The target is a TGS domain-containing protein from Archaea.

Target sequence: MVCKITVSGKTTEVPAGTTVMDAAKEVGIVPDAYLFLIDGKPVPMDTPIADGQTVKAMKVASGG

Starting minibinder sequence: PSLFERAVERLAGGDPRVARAARDLAARLGFTDADLREAIEEARDEEEDYSREFLRAALILIHEQFRRGKASERTARNYLRFVMAQAARQ

Backbone model:
Amino acid sequence: MVCKITVSGKTTEVPAGTTVMDAAKEVGIVPDAYLFLIDGKPVPMDTPIADGQTVKAMKVASGG
Amino acid sequence: PSLFERAVERLAGGDPRVARAARDLAARLGFTDADLREAIEEARDEEEDYSREFLRAALILIHEQFRRGKASERTARNYLRFVMAQAARQ
């Protein structure tokens, strides 16, 4: 049972039920700087990622 | 109207829920016309456009999460800054 997080075109698998927040930390991004999308729609960071879903992390803040 | 209020009108498209969320979040964060002007300048070289439906959804989400204590001030500011700059630019 896998789900995915995509950052800058690179996709990483995570276990189903992993939250968006935890998936973001797993791939080494700072969650505060990203908007997270499922099916093109913004979702909260505490959303568990369901089996077969892909979360896209879209950067909305630069480090300066 | 102020720069911020013009951006609110462009974003909301007559939806009072969106307008109220933008204003409430800006008031709570101390988000100013100067902040928005800076964000628009930083976005001037961007080529990607975002639908108003998408920007509205992002705003409503972050307003709700922030009011519920589930999003930090930093996250809420980043999202507001992004949404309003894109609404003003497009």
């Amino acid at each position: 049972m896998v789900c995915k997080i995509t950052v800058s075109g690179k996709t990483t698998e995570v276990p189903a039920g992993t939250t968006v927040m935890d998936a973001a930390k797993e791939v080494g991004i700072v969650p505060d700087a990203y908007l997270f999308l499922i099916d093109g729609k913004p979702v909260p960071m505490d959303t568990p990622i369901a089996d077969g879903q892909t979360v896209k992390a879209m950067k909305v803040a630069s480090g300066g | 109207p102020s720069l911020f209020e013009r951006a609110v009108e462009r974003l909301a498209g007559g939806d009072p829920r969106v307008a109220r969320a933008a204003r409430d979040l800006a008031a709570r964060l101390g988000f100013t016309d100067a902040d928005l002007r800076e964000a628009i300048e930083e976005a001037r070289d961007e080529e990607e456009d975002y639908s108003r439906e998408f920007l509205r959804a992002a705003l409503i989400l972050i307003h709700e999460q922030f009011r519920r204590g589930k999003a930090s001030e930093r996250t809420a500011r980043n999202y507001l800054r992004f949404v309003m700059a894109q609404a003003a630019r497009q």

All structures and effects on binding described here are computational predictions, not measurements.

The first variant combines L61→I in binder helix 4 with F82→M in helix 5. L61 rests against target P42, V43 and P44, and F82 against target M58 and V60. The variant ranks far worse than the starting design and is discarded. No reliable complex emerges, so the new contacts are unknown. Both side chains remain hydrophobic, suggesting that shape matters at one or both sites.

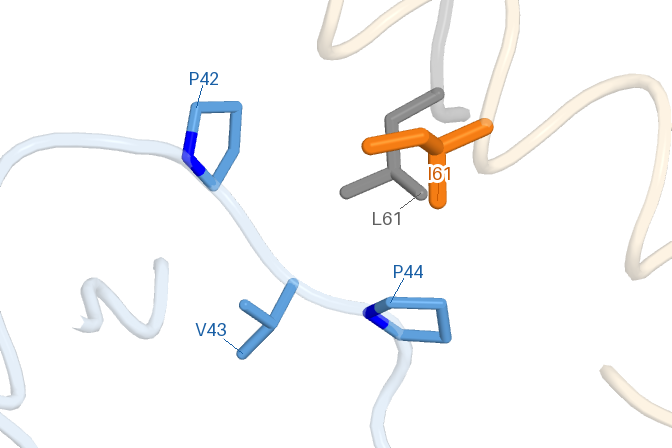
L61→I beside target P42, V43 and P44, with the old side chain in gray, the new one in orange and target residues in blue. In every panel, a dashed line is a polar contact in that particular model; only those that persist from model to model count as bonds in the text.

A58→G, Y79→L and F82→S are tried together. Binder A58 touches target L35, F82 covers target M58 and V60, and Y79 hydrogen-bonds to the target Y34 backbone while contacting Y34, L35 and V60. The set is predicted to weaken binding greatly and is dropped. The binder cannot be placed with confidence, plausibly because every mutation removes nonpolar surface and leucine lacks the tyrosine hydroxyl.

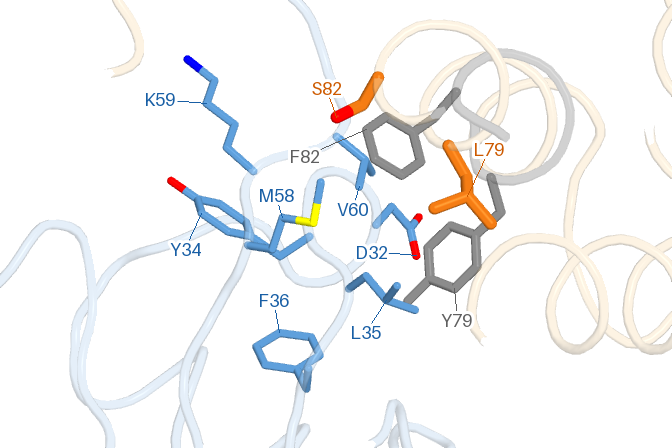
Y79→L and F82→S near target Y34, L35, M58 and V60.

The next variant carries A58→V, S72→R and F82→I. Binder A58 meets target L35, the loop residue S72 grazes target D32, and F82 lies over target M58 and V60. It ranks far lower, leaving the starting design in place. V58 adds target P42, and R72 forms a salt bridge with D32. However, I82 keeps only V60, binder F54 loses target M58, and binder K70 loses its salt bridge to target D46. These losses may outweigh the gains.

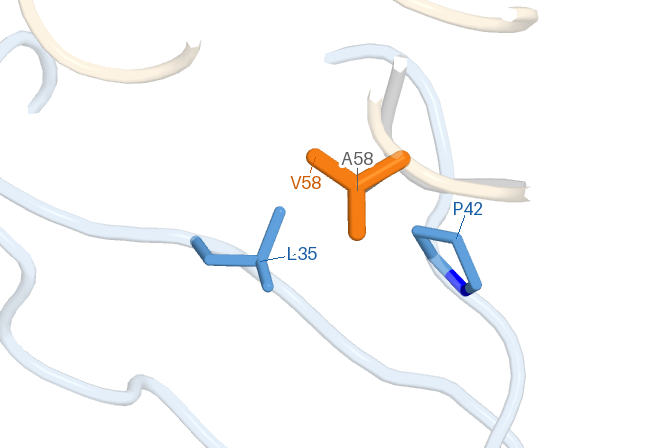
A58→V beside target L35 and P42.

F54→L and F82→K replace two binder aromatics. F54, in helix 4, spans target L35, L37, P42 and M58, while F82 contacts M58 and V60. Binding is predicted to weaken, and neither mutation is kept. L54 retains only L35 and P42, and K82 only V60. A new hydrogen bond from binder Y50 to the target K59 backbone apparently cannot offset the reduced hydrophobic coverage.

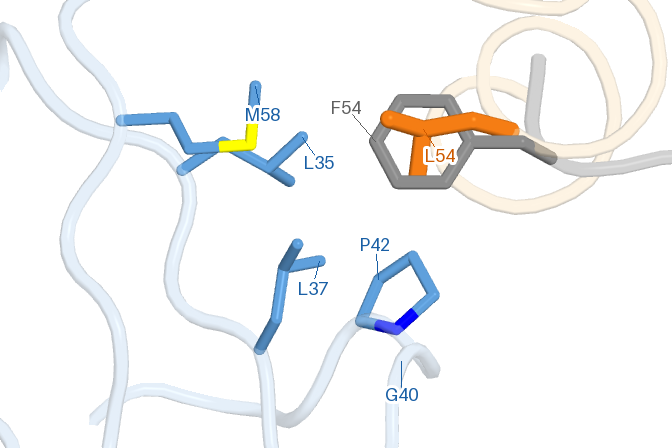
F54→L among target L35, L37, P42 and M58.

A58→V is then paired with T75→M. Binder A58 touches target L35, and T75, in helix 5, hydrogen-bonds to target D32. This variant ranks better and becomes the best design so far, with both mutations carried forward. V58 reaches target P42 as well as L35, and M75 gives up the hydrogen bond to lie against target D32 and M45. Broader nonpolar contact probably explains the gain, though neither mutation is isolated. The result also suggests that valine was not the main liability in its earlier combination.

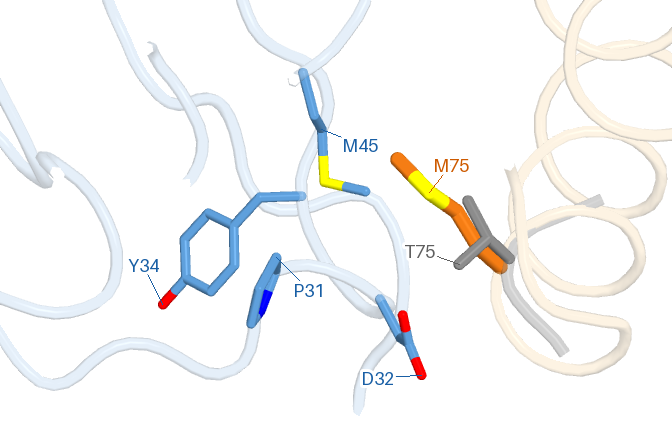
T75→M near target P31, D32, Y34 and M45.

On this background, F54→Y is combined with R74→L. Binder F54 now contacts target L35, L37 and P42, and R74, in helix 5, leans on target D32. The pair ranks far worse and is not retained. Y54 loses P42, while L74 still touches D32. The added hydroxyl may fit poorly on this nonpolar patch, and removing a positive charge beside the aspartate could also contribute.

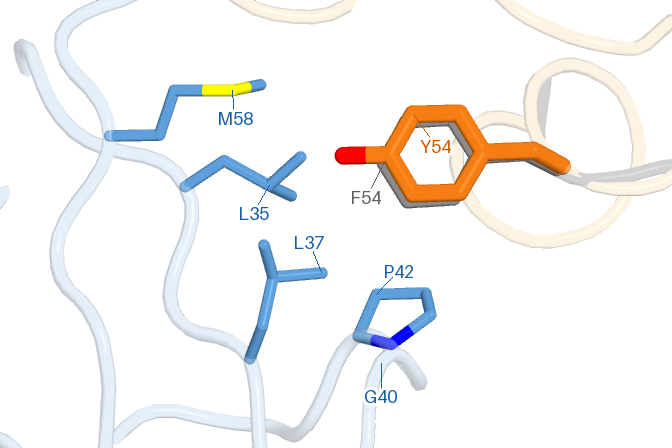
F54→Y among target L35, L37, P42 and M58.

Another variant introduces Q65→S, R74→Y and M75→F. Binder Q65, in helix 4, contacts target P44, R74 contacts target D32, and M75 contacts D32 and M45. A large weakening of binding is predicted, so the set is discarded. The model finds no dependable binding arrangement. Two rigid rings may crowd the surface around D32, and serine may be too short to reach P44.

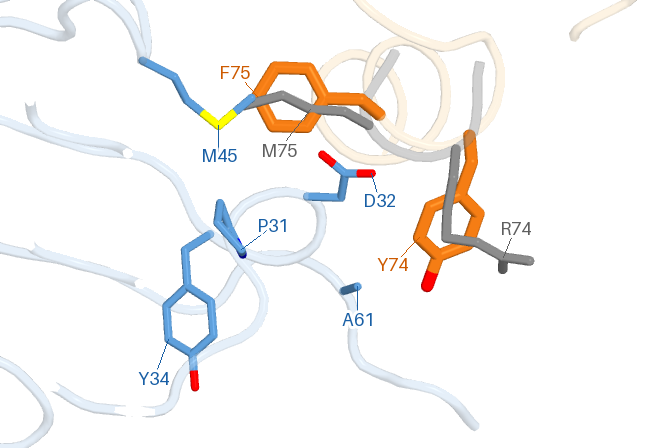
M75→F and R74→Y near target P31, D32, M45 and A61.

Y50→L, N78→Y and F82→Y follow. The binder loop residue Y50 touches target M58, N78 hydrogen-bonds to the target D32 backbone and touches A61, and F82 covers target M58 and V60. The variant ranks far below the best design so far and is dropped. Its placement is too uncertain to assign contacts. Losing the asparagine amide and altering both partners of M58 are plausible causes.

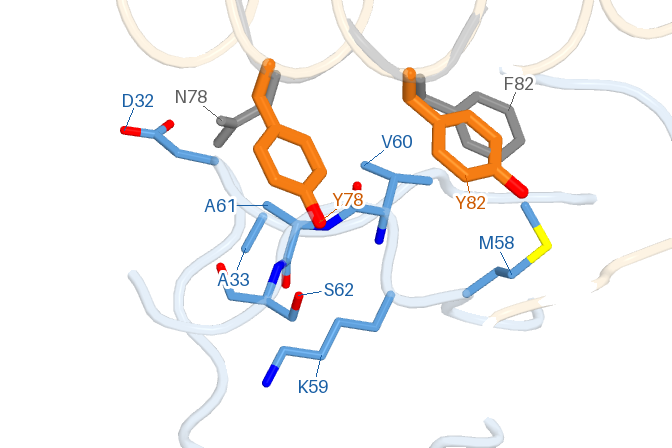
N78→Y and F82→Y near target D32, M58, V60 and A61, with the variant laid onto the earlier design's pose.

A57→Q and I60→L both lie in binder helix 4, where A57 touches target P42 and I60 has no persistent target contact. The ranking is essentially unchanged, and the pair is not adopted. Q57 still touches P42 and L60 stays off the target, so position 57 seems to accept a longer polar side chain without benefiting from it.

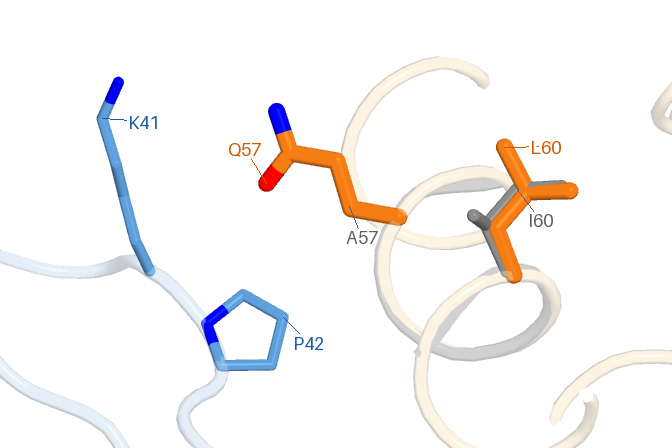
A57→Q and I60→L near target K41 and P42.

A7→V, A27→R and A43→R change alanines in binder helices 1, 2 and 3, none of which steadily touches the target. The variant ranks about level with the best design so far, which is retained. V7 and R27 stay out of the interface. R43 hydrogen-bonds to the target V60 backbone, and binder E42 gains a hydrogen bond to target S62, but these bonds bring no evident advantage here.

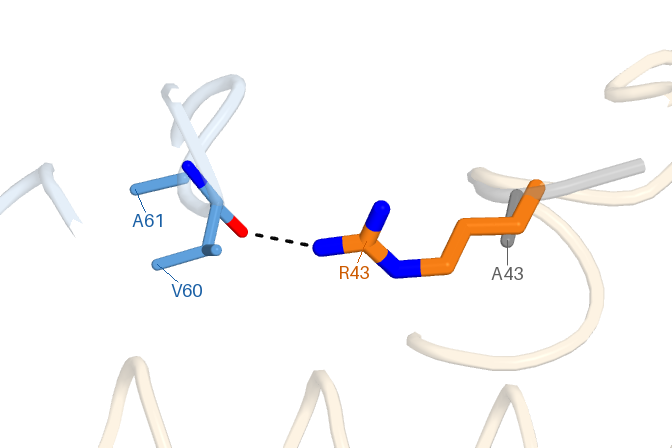
A43→R beside target V60 and A61.

A43→R appears again with P1→S and D45→F, at the binder's N-terminus and in a loop. None of the original residues makes a stable target contact. This combination is predicted to strengthen binding, and all three mutations pass into the best design so far. R43 again bonds to the target V60 backbone, and binder E42 both hydrogen-bonds to target S62 and rests against it. S1 and F45 make no lasting contact. Since the same hydrogen bonds appeared in the previous variant without a gain, the contacts do not fully explain this result.

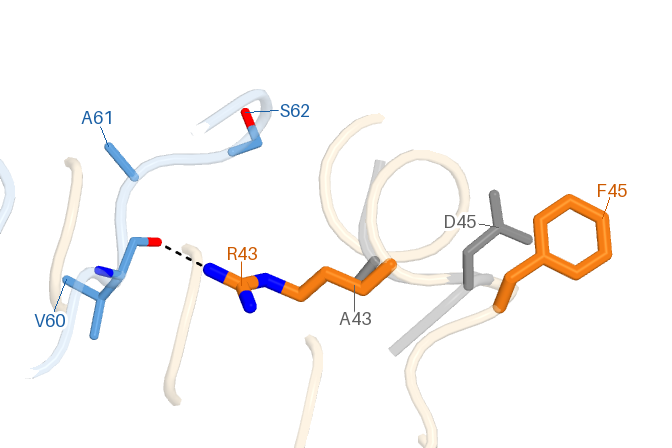
A43→R and D45→F near target V60, A61 and S62.

F54→H is next tested with R81→I. Binder F54 sits against target L35, L37 and P42, while R81, in helix 5, just brushes target S62. The variant ranks much lower and is set aside. H54 only skims target L35, L37, G40 and P42, I81 makes no steady contact, and binder E42 loses its hold on S62. The smaller, more polar ring probably covers the hydrophobic patch poorly, though the changes around S62 may share responsibility.

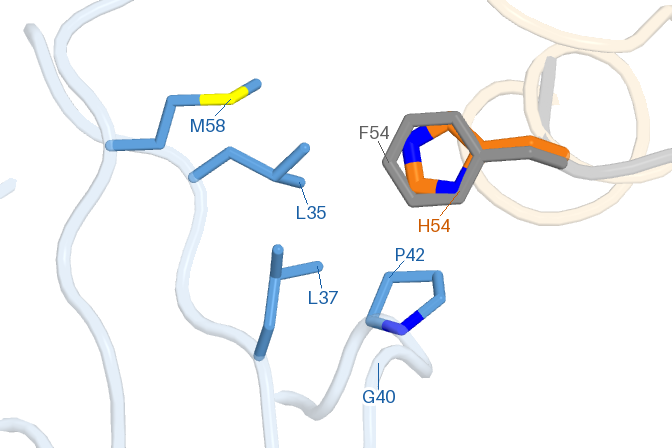
F54→H among target L35, L37, G40 and P42.

A26→G, in binder helix 2, accompanies a repeat of A57→Q and I60→L. Of the original residues, only A57 touches the target, at P42. Predicted binding stays about the same, and nothing is carried forward. Q57 keeps that contact, and neither G26 nor L60 gains one, consistent with the earlier tolerance in helix 4.

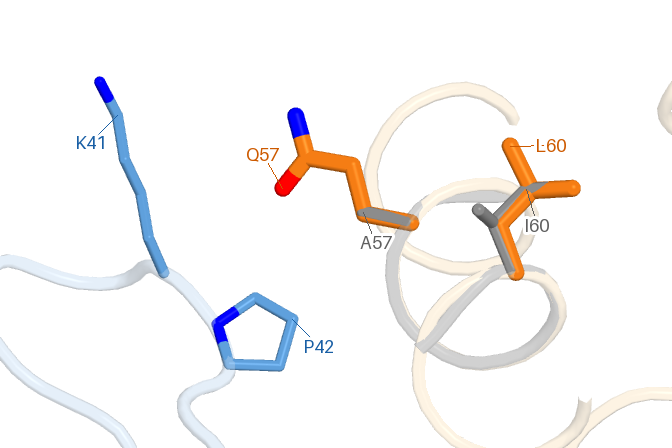
A57→Q and I60→L beside target K41 and P42.

The next mutations are E42→R, L61→V and S72→I. Binder E42 touches and hydrogen-bonds to target S62, L61 spans target P42, V43 and P44, and S72 now hydrogen-bonds to target D32. The variant ranks worse and is not kept. R42 bonds to the S62 backbone, V61 loses V43, and I72 touches D32 without a hydrogen bond. Binder R74 gains a salt bridge to D32, and binder F82 reaches target L35. These additions apparently fail to compensate for the shorter reach at 61 or the altered polar contacts.

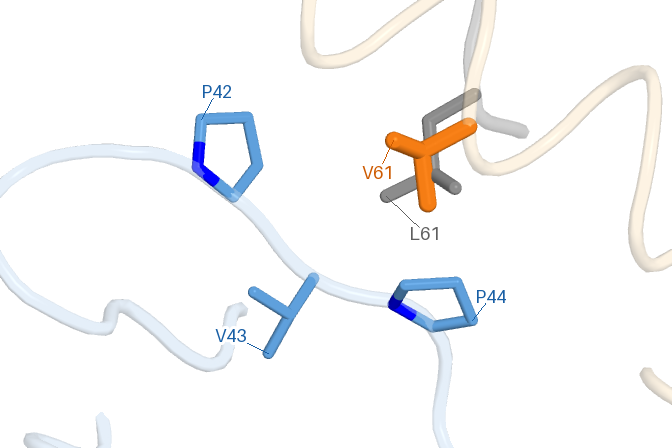
L61→V beside target P42, V43 and P44.

R20→F and A87→L alter positions in binder helices 2 and 5 that do not engage the target. The ranking hardly moves, and the best design so far stands. Neither new residue makes steady contact, so the added hydrophobic surface probably has nothing on the target to cover.

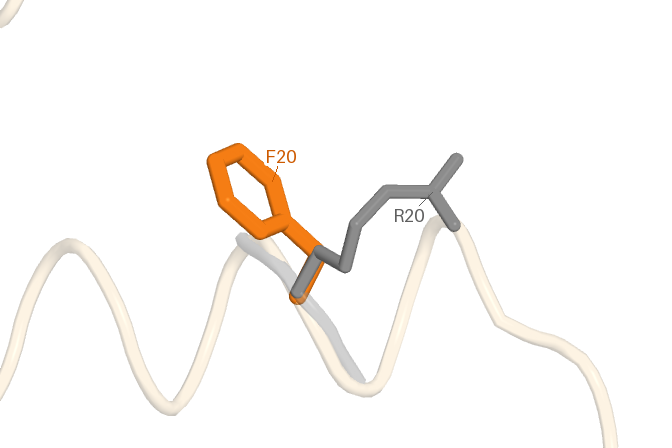
R20→F, with no target residue close enough to be drawn.

F54→T, V58→I and L61→A run along one face of binder helix 4. F54 contacts target L35, L37 and P42, V58 contacts L35 and P42, and L61 contacts P42, V43 and P44. Together they are predicted to weaken binding sharply and are discarded. I58 preserves the valine's contacts, but T54 merely grazes target G40 and A61 keeps only P42. Although binder R43 now also lies against target V60, shrinking two large side chains likely leaves too much of the patch uncovered.

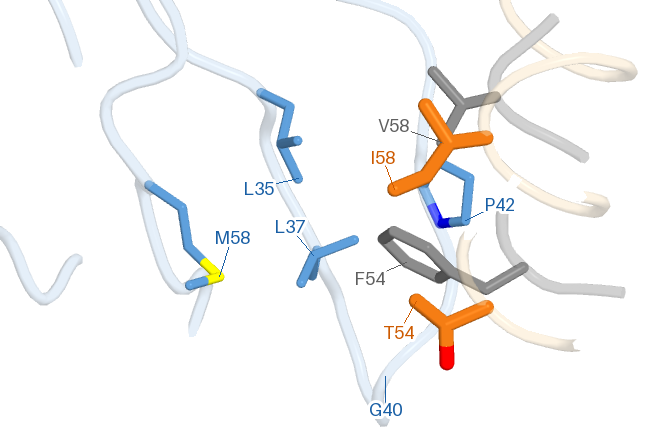
V58→I and F54→T near target L35, L37, G40 and P42.

R68→A and E73→R change charged residues in binder helices 4 and 5, neither in regular contact with the target. The variant ranks about the same and is not taken forward. Both positions remain outside the interface, and binder E42 keeps its hydrogen bond to target S62 while no longer resting against it. That close contact thus appears to matter little.

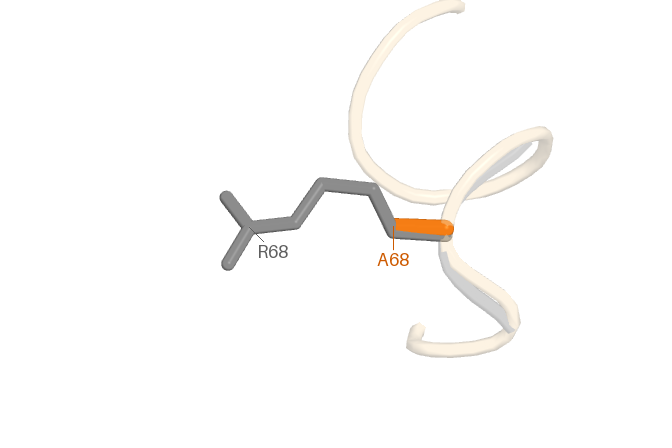
R68→A, with no target residue near enough to be drawn.

E64→R and F66→Y affect two helix 4 residues of the binder that lack stable target contacts. No appreciable change in binding is predicted, and the pair is left out. Neither replacement engages the target, which probably explains why a charge reversal and an added hydroxyl are tolerated.

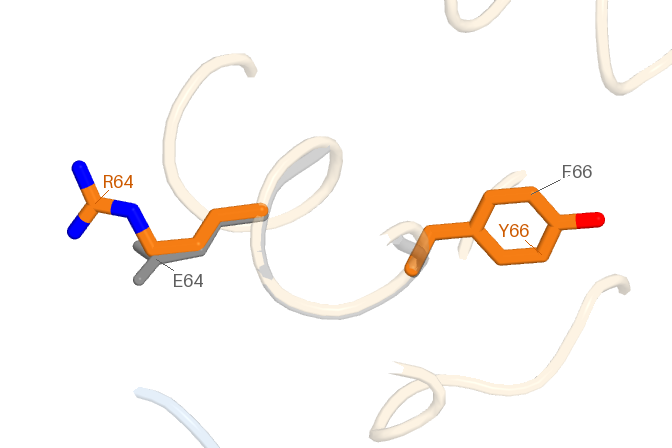
E64→R and F66→Y, with no target residue within drawing range.

V58→L is combined with S72→V and M75→V. Binder V58 contacts target L35 and P42, S72 hydrogen-bonds to target D32, and M75 now extends across target P31, D32 and M45. The variant ranks far worse, and the mutations are dropped. L58 keeps the same partners, but V72 loses D32, V75 loses P31, and binder E42 disengages from target S62. A new salt bridge from binder R74 to D32 does not rescue it. The lost hydrogen bonds and shorter side chain at 75 are plausible causes, though leucine may also fit less well at 58.

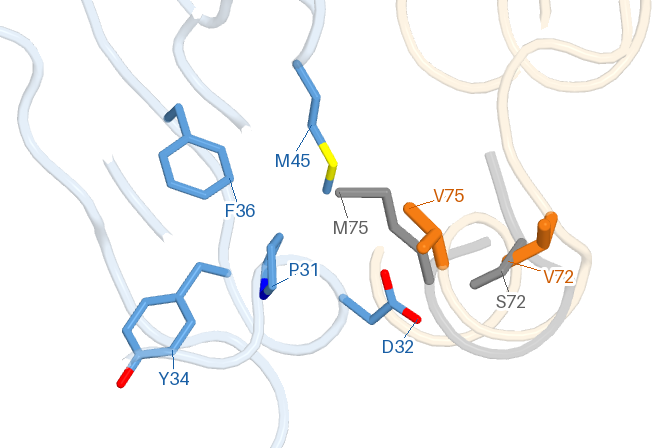
M75→V and S72→V near target P31, D32 and M45.

The best design overall carries P1→S, A43→R, D45→F, A58→V and T75→M. It ranks better than the starting design and has a confidently predicted interface.

Final sequence: SSLFERAVERLAGGDPRVARAARDLAARLGFTDADLREAIEERRFEEEDYSREFLRAVLILIHEQFRRGKASERMARNYLRFVMAQAARQ

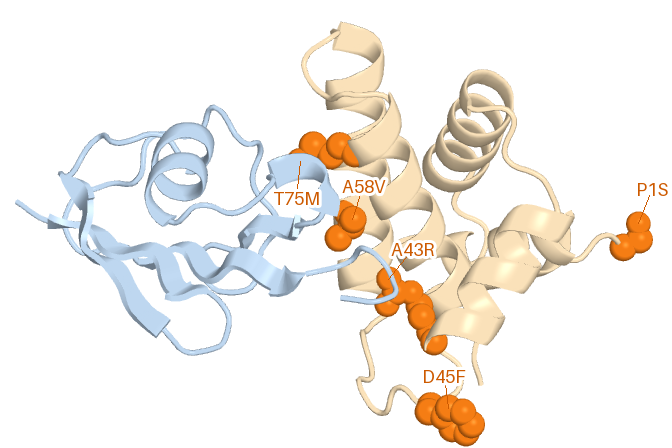
The final complex, with the target in pale blue, the binder in pale orange and side chains that differ from the start as orange spheres.

The predictions favor broad, well-fitted hydrophobic coverage by binder helices 4 and 5, although mutations were always tested in groups and individual preferences are inferred. Target L35, L37 and P42 to P44 appear best served by binder phenylalanine at 54, valine at 58 and leucine at 61, flanked by A57 and Q65. Target M58 and V60 favor aromatic partners, supplied by binder Y50, Y79 and F82. At binder position 75, a long, flexible methionine reaches target P31 and M45.

Polar contacts complete the favored interface. Binder N78 and Y79 bond to the target backbone at D32 and Y34, binder S72 and R74 meet target D32, and binder K70 pairs with target D46. Binder R43 and E42 add hydrogen bonds to target V60 and S62, of uncertain value on their own.

The predictions argue against replacing binder F54 or F82, since every variant doing so ranks lower, even with a similar side chain. They also disfavor shortening L61, placing aromatic rings at both 74 and 75, and trading nonpolar coverage for a salt bridge to target D32. Mutations away from the interface mostly leave predicted binding unchanged.